Editing an antibody against a Nitrospirota surface-adhesin protein E-like domain

The target was a surface-adhesin protein E-like domain-containing protein from Nitrospirota.

Target sequence: MHAEWVAVEKNNELAGIMTVYVDPDTIRRKGNLVTMWQLIDFMTMQGGRSPSRFSSTKIQKEFDCAEERLRLLAFTNFWGNMGTGEPSGAYVEGGNWVAVEPDSINQALWEVACNKQ

Starting antibody Fv, numbered sequentially along each chain: VH: DVQLQESGPSLVKPSQTLSLTCSVTGDSIRLGRWSWIRKFPGNRLEYMGYVMFLEFTKYNPSLKSRISITRDTSKNQYYLDLNSVTTEDTATYYCANNFDDYWGQGTLVTVSA VL: DIVLTQSPATLSVTPGNSVSLSCRASQSIGTYLHWYQQKSHESPRLLIKAASESISGIPSRFSGSGSGTDFTLSINSVETEDFGMYFCQQESFLYLTFGGGTKLEIK

Here is the predicted structure of the unmutated complex.
């Protein structure tokens, strides 16, 4: 694997909890809609009592650059950190559109996807 | 020592929006999966949906056009909005974190003219 | 969309007897099935996770079995505090649904 995960600038607010990464090579544009993969790497294992416990998740989101909103398209949970180890669950059905909140990690992700500063 | 508490109206008229709040103490809602579940008369449970970190949501398809689940991490609260209610939405509503099996006490909401 | 069908809808039992409750999934969900109990005026509580894994603090008379589409909750020697509703819940691929429930009542 040589995907280059790049940490999102806003991660300081999540220090000690999780780190959010993007993969710029996965950006795909179709008009105002952009898809991009992210990785969330957790400090502690998630899922508690669930048999699908995980330490990281790879997420595909769709970003609407005109309406400033985003939604989940897919994700895969992994037992190991940084997307390593056995997959422990997957989801491929799109989520609901959510507005981009000012000064949020989602805003940072939207700015990367929509090529903003 | 994690506690969840539902709050909101106990009576809502048909066609209105049902809005409930879950207040969480003893843990931060920034991580985890924060759910709404309801129990109908006749004891049937329905999983309504959840909100997670980075505002990811997933809703029961039967409610998709009517439901919104949101959170405010600064207040450590999350919310249910259910639009266009009918008498069939009469139920006891629970907030819950199913990762760690934490449940609120439940709140009965009656939808009646 | 994964449907869980619980049977029977109502199960009448004399305390001391053993019972089995059935949950059938409309498609394979591996072992991603949980069992909950709900007594009157209480919130649900988890009894069995991942089809058969025990939960600390739950009496050993409760046990679970099955995988794929067919799952069973067994209660050995039912006690009077066991009467109430029992629900299965699936979590395959983060799809979350409850079964219709089984009411366990005194015969």

All structures and binding effects described here are model predictions, and none was measured in an experiment.

The first variant changed light-chain tyrosine 95 to serine, and its predicted affinity went down. Tyr95, in CDR-L3, had no steady target contact, and the variant gave no reliable pose, so contacts could not explain the result. The large side chain may have supported the loop.

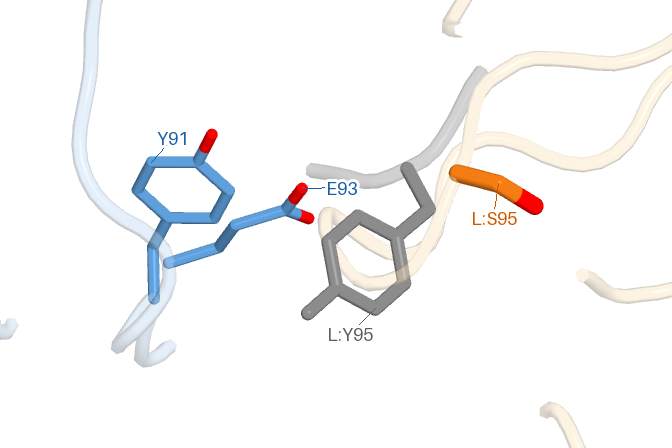
Light-chain tyrosine 95 to serine, overlaid on the parent's pose near target Tyr91 and Glu93, with the old side chain gray, the new one orange and target residues blue. Here and below, any dashes link polar atoms that lie close in one sampled model; the discussion ignores those that don't recur across predictions.

Bearing the edit of heavy-chain lysine 58 to valine, the antibody was predicted to bind more strongly. In CDR-H2, Lys58 had formed a salt bridge with target Glu93. Valine only grazed target Leu72, while heavy-chain Lys64 gained a hydrogen bond to the backbone of target Gly94. A compact nonpolar residue may have suited this spot better, since exposed salt bridges often contribute little. This variant became the parent.

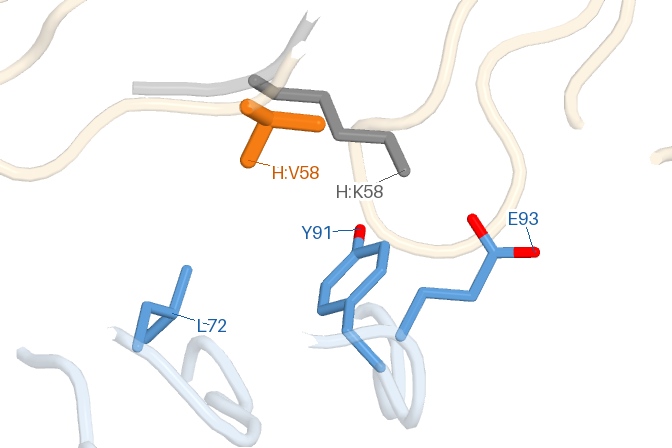
Heavy-chain lysine 58 to valine, with target Leu72, Tyr91 and Glu93.

With light-chain leucine 94 changed to histidine, predicted binding was enhanced. Leucine had packed against target Phe75 and Tyr91, whereas histidine only brushed target Ala90 and Tyr91. Heavy-chain Leu54 picked up target Met18, but heavy-chain Leu31 and Phe53 lost contacts. These shifts did not readily explain the gain. His94 was carried forward.

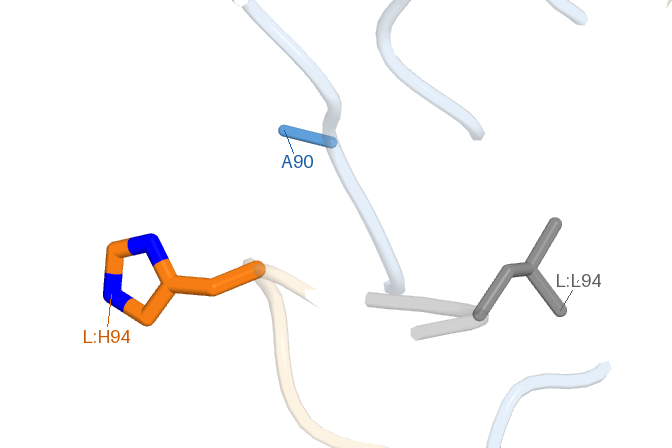
Light-chain leucine 94 to histidine near target Ala90, with the old binder overlaid on the new pose.

The next variant combined heavy-chain glutamate 55 to arginine with light-chain phenylalanine 93 to leucine, and its computed affinity fell. Arg55 replaced a like-charge encounter with target Glu101 by a salt bridge, which looked favorable. However, Leu93 lost the ring's packing against target Pro87 and Ser88, and heavy-chain Phe99 lost its backbone hydrogen bond with target Arg49. Those losses may have outweighed the better charge pairing. The parent was kept.

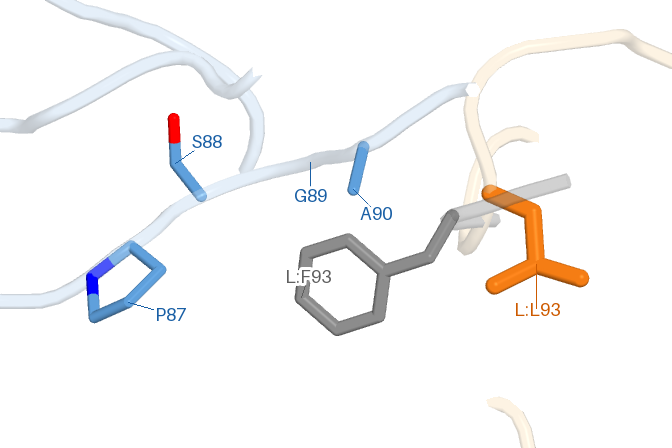
Light-chain phenylalanine 93 to leucine, with target Pro87, Ser88, Gly89 and Ala90.

Carrying heavy-chain aspartate 100 to valine, the antibody bound less strongly in the model. Asp100, in CDR-H3, had lightly touched target Gly48 and Arg49, and valine made no lasting contact. Both heavy-chain Phe99 and light-chain Lys49 lost hydrogen bonds to the backbone of target Arg49, suggesting that aspartate helped organize its neighbors. The edit was dropped.

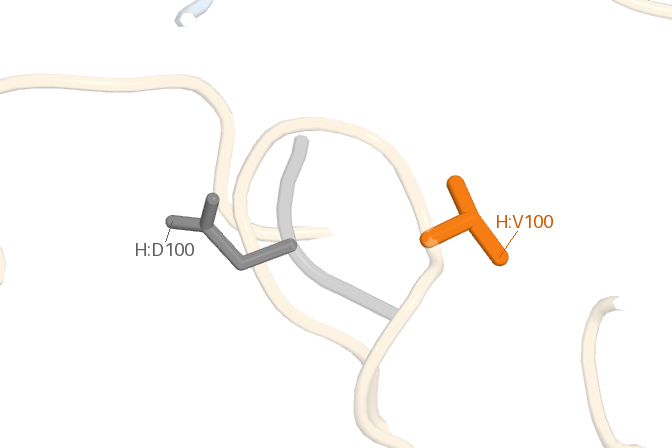
Heavy-chain aspartate 100 to valine, with the old binder overlaid on the new pose and no target residue near enough to draw.

With heavy-chain threonine 57 changed to valine, predicted binding was about maintained. These similarly shaped residues both just grazed target Leu72, so the hydroxyl apparently mattered little. The parent retained threonine.

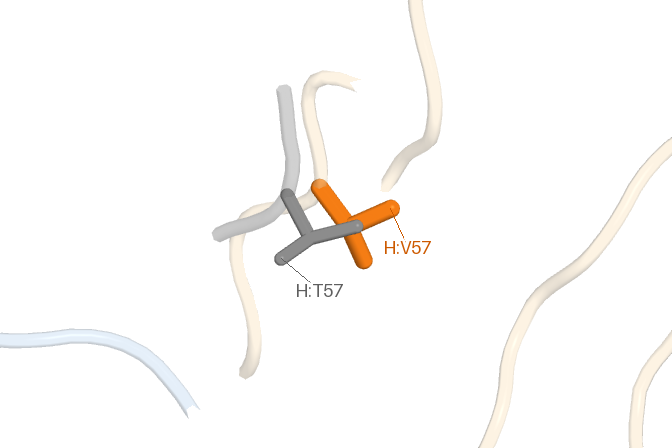
Heavy-chain threonine 57 to valine, with no target residue near enough to draw.

For heavy-chain tyrosine 59 to valine together with light-chain glutamate 91 to lysine, the affinity prediction was down. Val59 lost the ring's contact with target Asn96. Light-chain Glu91 had hydrogen-bonded to target Ser50, whereas Lys91 bonded through its backbone to target Ser52. The backbone bond between heavy-chain Phe99 and target Arg49 also disappeared. Either edit could have been responsible, and neither was kept.

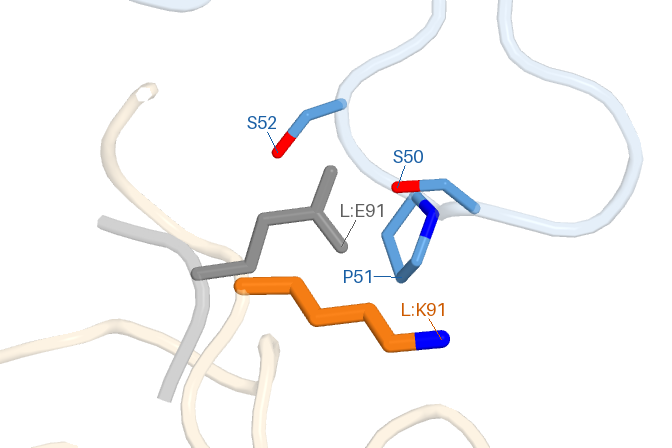
Light-chain glutamate 91 to lysine, with target Ser50, Pro51 and Ser52.

Bearing heavy-chain phenylalanine 99 to tryptophan and light-chain histidine 94 to leucine, the antibody was expected to bind more weakly. Trp99 preserved the contacts with target Gly47, Arg49 and Phe54 and reached target Gln46, while Leu94 packed against target Phe75, Tyr91 and Glu93. Elsewhere, heavy-chain Arg30 lost target Leu14 and heavy-chain Phe56 lost target Ile59. Richer contacts at the edited sites may have come at the cost of fit elsewhere. The parent stood.

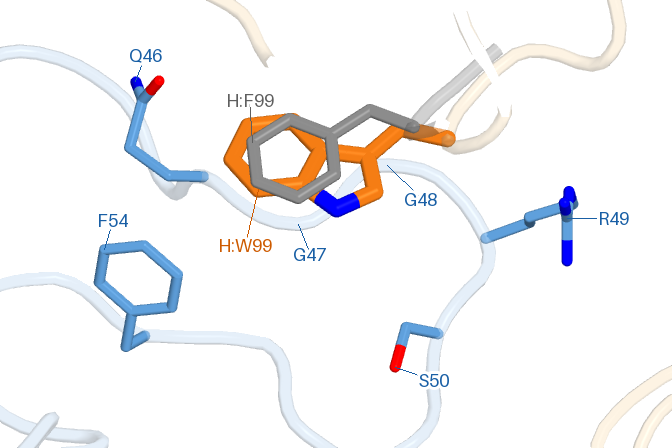
Heavy-chain phenylalanine 99 to tryptophan, with target Gln46 through Ser50 and Phe54.

With heavy-chain tyrosine 59 to serine and heavy-chain phenylalanine 99 to isoleucine applied, modelled binding was reduced. Ser59 gave up target Asn96 and only skimmed target Tyr91. Ile99 kept none of phenylalanine's contacts, and light-chain His34 lost target Pro51. A branched side chain probably lay less well than a flat ring against the target's glycine-rich loop, although the edits were not separated. Both were discarded.

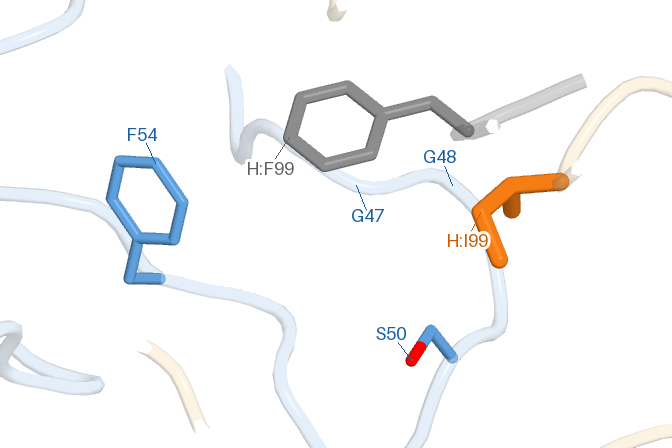
Heavy-chain phenylalanine 99 to isoleucine, with target Gly47, Gly48, Ser50 and Phe54.

Another variant paired light-chain phenylalanine 93 to leucine with light-chain tyrosine 95 to arginine, and its predicted affinity went up. Leu93 traded target Pro87 and Ser88 for Gly89, and light-chain His94 gained target Asn77. Arg95 formed a salt bridge with target Glu93, the carboxylate once paired with heavy-chain Lys58. That bridge was a plausible contributor, though arginine was never tested alone. Both edits entered the parent.

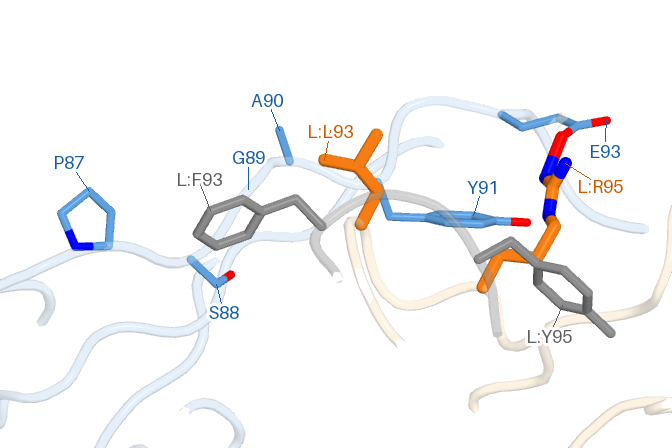
Light-chain phenylalanine 93 to leucine and tyrosine 95 to arginine, with target Pro87 through Tyr91 and Glu93.

Carrying heavy-chain tyrosine 59 to serine and light-chain tyrosine 32 to tryptophan, the antibody was computed to bind less strongly. In CDR-L1, Trp32 kept target Pro51 and added target Ser52. Ser59 lost target Asn96, heavy-chain Lys64 lost its packing against target Gly95 and Asn96, and light-chain His94 lost target Asn77. Tyr59 may have helped seat this edge of the interface. The parent was unchanged.

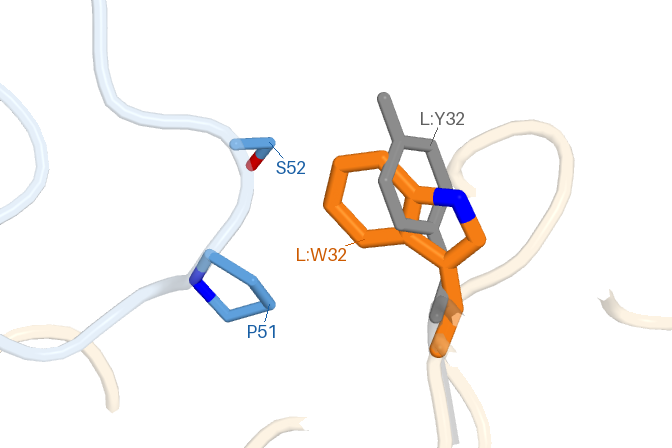
Light-chain tyrosine 32 to tryptophan, with target Pro51 and Ser52.

With heavy-chain phenylalanine 99 to leucine and light-chain threonine 31 to glycine applied, predicted binding was greatly reduced. Leu99 packed against target Ser50 instead of Gly47, and Gly31 lost a faint contact with target Pro51. Removing the ring may have spoiled the fit, and glycine may have loosened CDR-L1. Neither edit was retained.

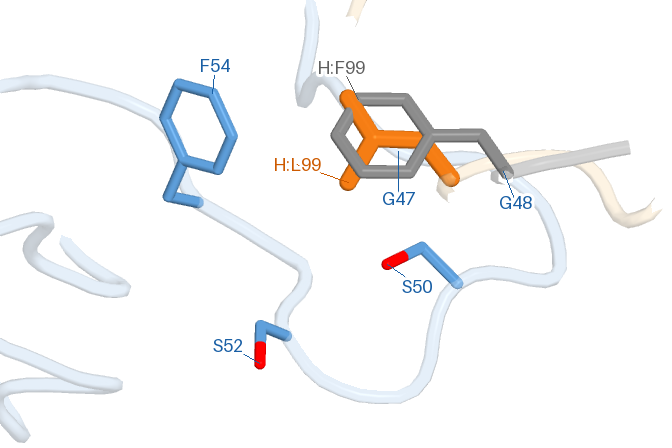
Heavy-chain phenylalanine 99 to leucine, with target Gly47, Gly48, Ser50, Ser52 and Phe54.

Light-chain histidine 94 to phenylalanine sent the computed affinity down. In this parent, histidine packed against target Phe75, Asn77 and Tyr91 and hydrogen-bonded to target Ser88 and the backbone of Gly89. Phenylalanine touched only target Phe75 and Ala90. Its rigid ring could not form those hydrogen bonds and apparently offered too little packing in return. His94 stayed.

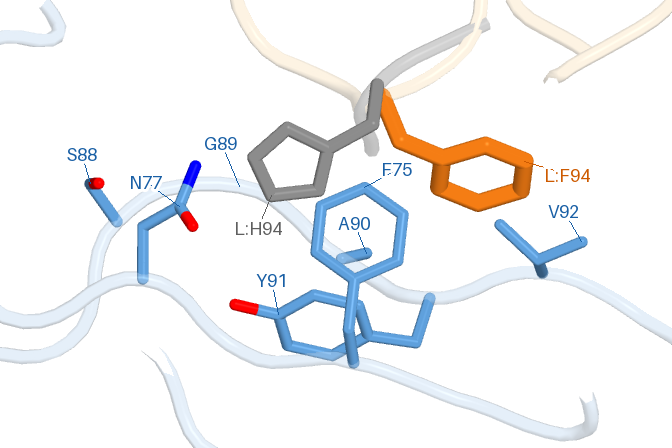
Light-chain histidine 94 to phenylalanine, with target Phe75, Asn77 and Ser88 through Val92.

Bearing heavy-chain tyrosine 50 to phenylalanine and heavy-chain phenylalanine 99 to arginine, the antibody was predicted to bind far less strongly. Phe50 lost a marginal contact with target Phe75, Arg99 still packed against target Gly47, and light-chain His94 lost target Asn77. These modest changes did not explain so large a drop, although a positive charge near target Arg49 could have been costly. The parent remained.

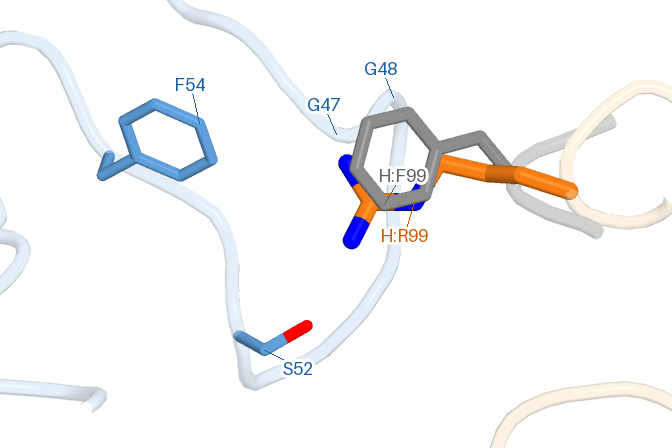
Heavy-chain phenylalanine 99 to arginine, with target Gly47, Gly48, Ser52 and Phe54.

With heavy-chain phenylalanine 56 to isoleucine and light-chain histidine 94 to leucine applied, modelled binding was enhanced. Ile56 kept target Ile59 and added target Phe75. Leu94 gave up histidine's hydrogen bonds but packed against target Phe75, Gly89, Ala90 and Tyr91. Heavy-chain Val58 also reached target Phe75, and the backbone of heavy-chain Leu54 bonded to target Lys61. A nonpolar cluster around target Phe75 may explain the gain. Since histidine had earlier outperformed leucine, the preference at light-chain position 94 seemed to depend on its surroundings. Both edits were kept.

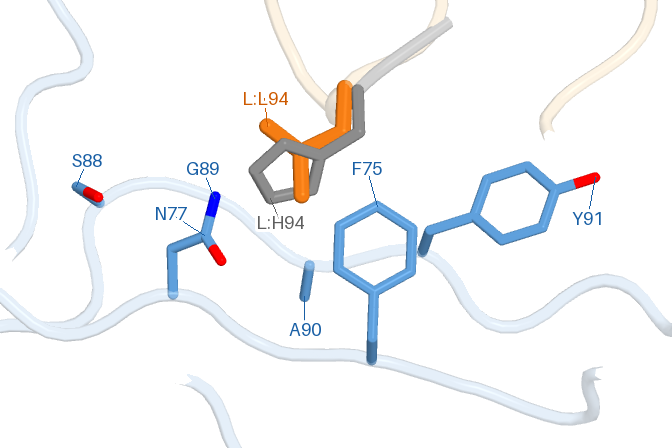
Light-chain histidine 94 to leucine, with target Phe75, Asn77 and Ser88 through Tyr91.

That variant was the best overall, with a confidently modelled interface and far better predicted binding than the start. It differed by heavy-chain Ile56 and Val58 and light-chain Leu93 and Arg95, while light-chain position 94 had returned to its original leucine.

Final sequence: VH: DVQLQESGPSLVKPSQTLSLTCSVTGDSIRLGRWSWIRKFPGNRLEYMGYVMFLEITVYNPSLKSRISITRDTSKNQYYLDLNSVTTEDTATYYCANNFDDYWGQGTLVTVSA VL: DIVLTQSPATLSVTPGNSVSLSCRASQSIGTYLHWYQQKSHESPRLLIKAASESISGIPSRFSGSGSGTDFTLSINSVETEDFGMYFCQQESLLRLTFGGGTKLEIK

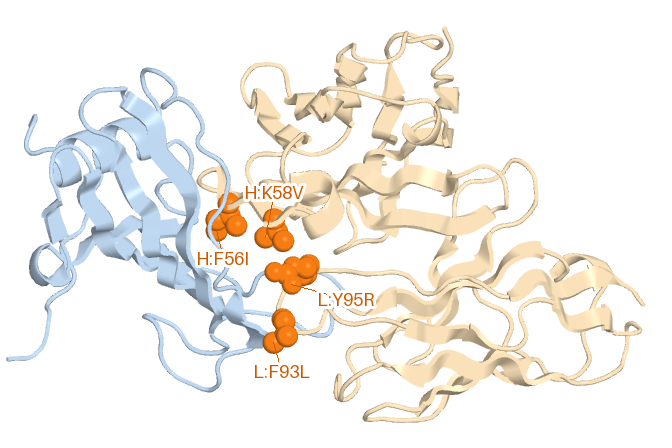
The final complex, with the target pale blue, the binder pale orange and side chains differing from the start as orange spheres.

For this target, the predictions favored aliphatic side chains around its Phe75, supplied by heavy-chain Ile56 and Val58 and light-chain Leu94. Light-chain position 94 also accepted histidine, but phenylalanine fared worse. They favored meeting target Glu93 with light-chain Arg95, alongside Leu93, rather than with heavy-chain Lys58. Heavy-chain Phe53 and Leu54 covered the hydrophobic patch around target Ile40, though neither was varied.

At the target loop from Gly47 to Pro51, the predictions favored keeping heavy-chain Phe99 and Asp100, with light-chain Glu91 bonding to target Ser50 and light-chain Tyr32 against target Pro51. They also favored heavy-chain Tyr59 against target Asn96. Every variant replacing heavy-chain Phe99 or Tyr59 was predicted to bind worse, though each carried another edit. The changes to avoid, on these predictions, were replacing those rings, putting valine at heavy-chain position 100 and shrinking light-chain position 95 to serine.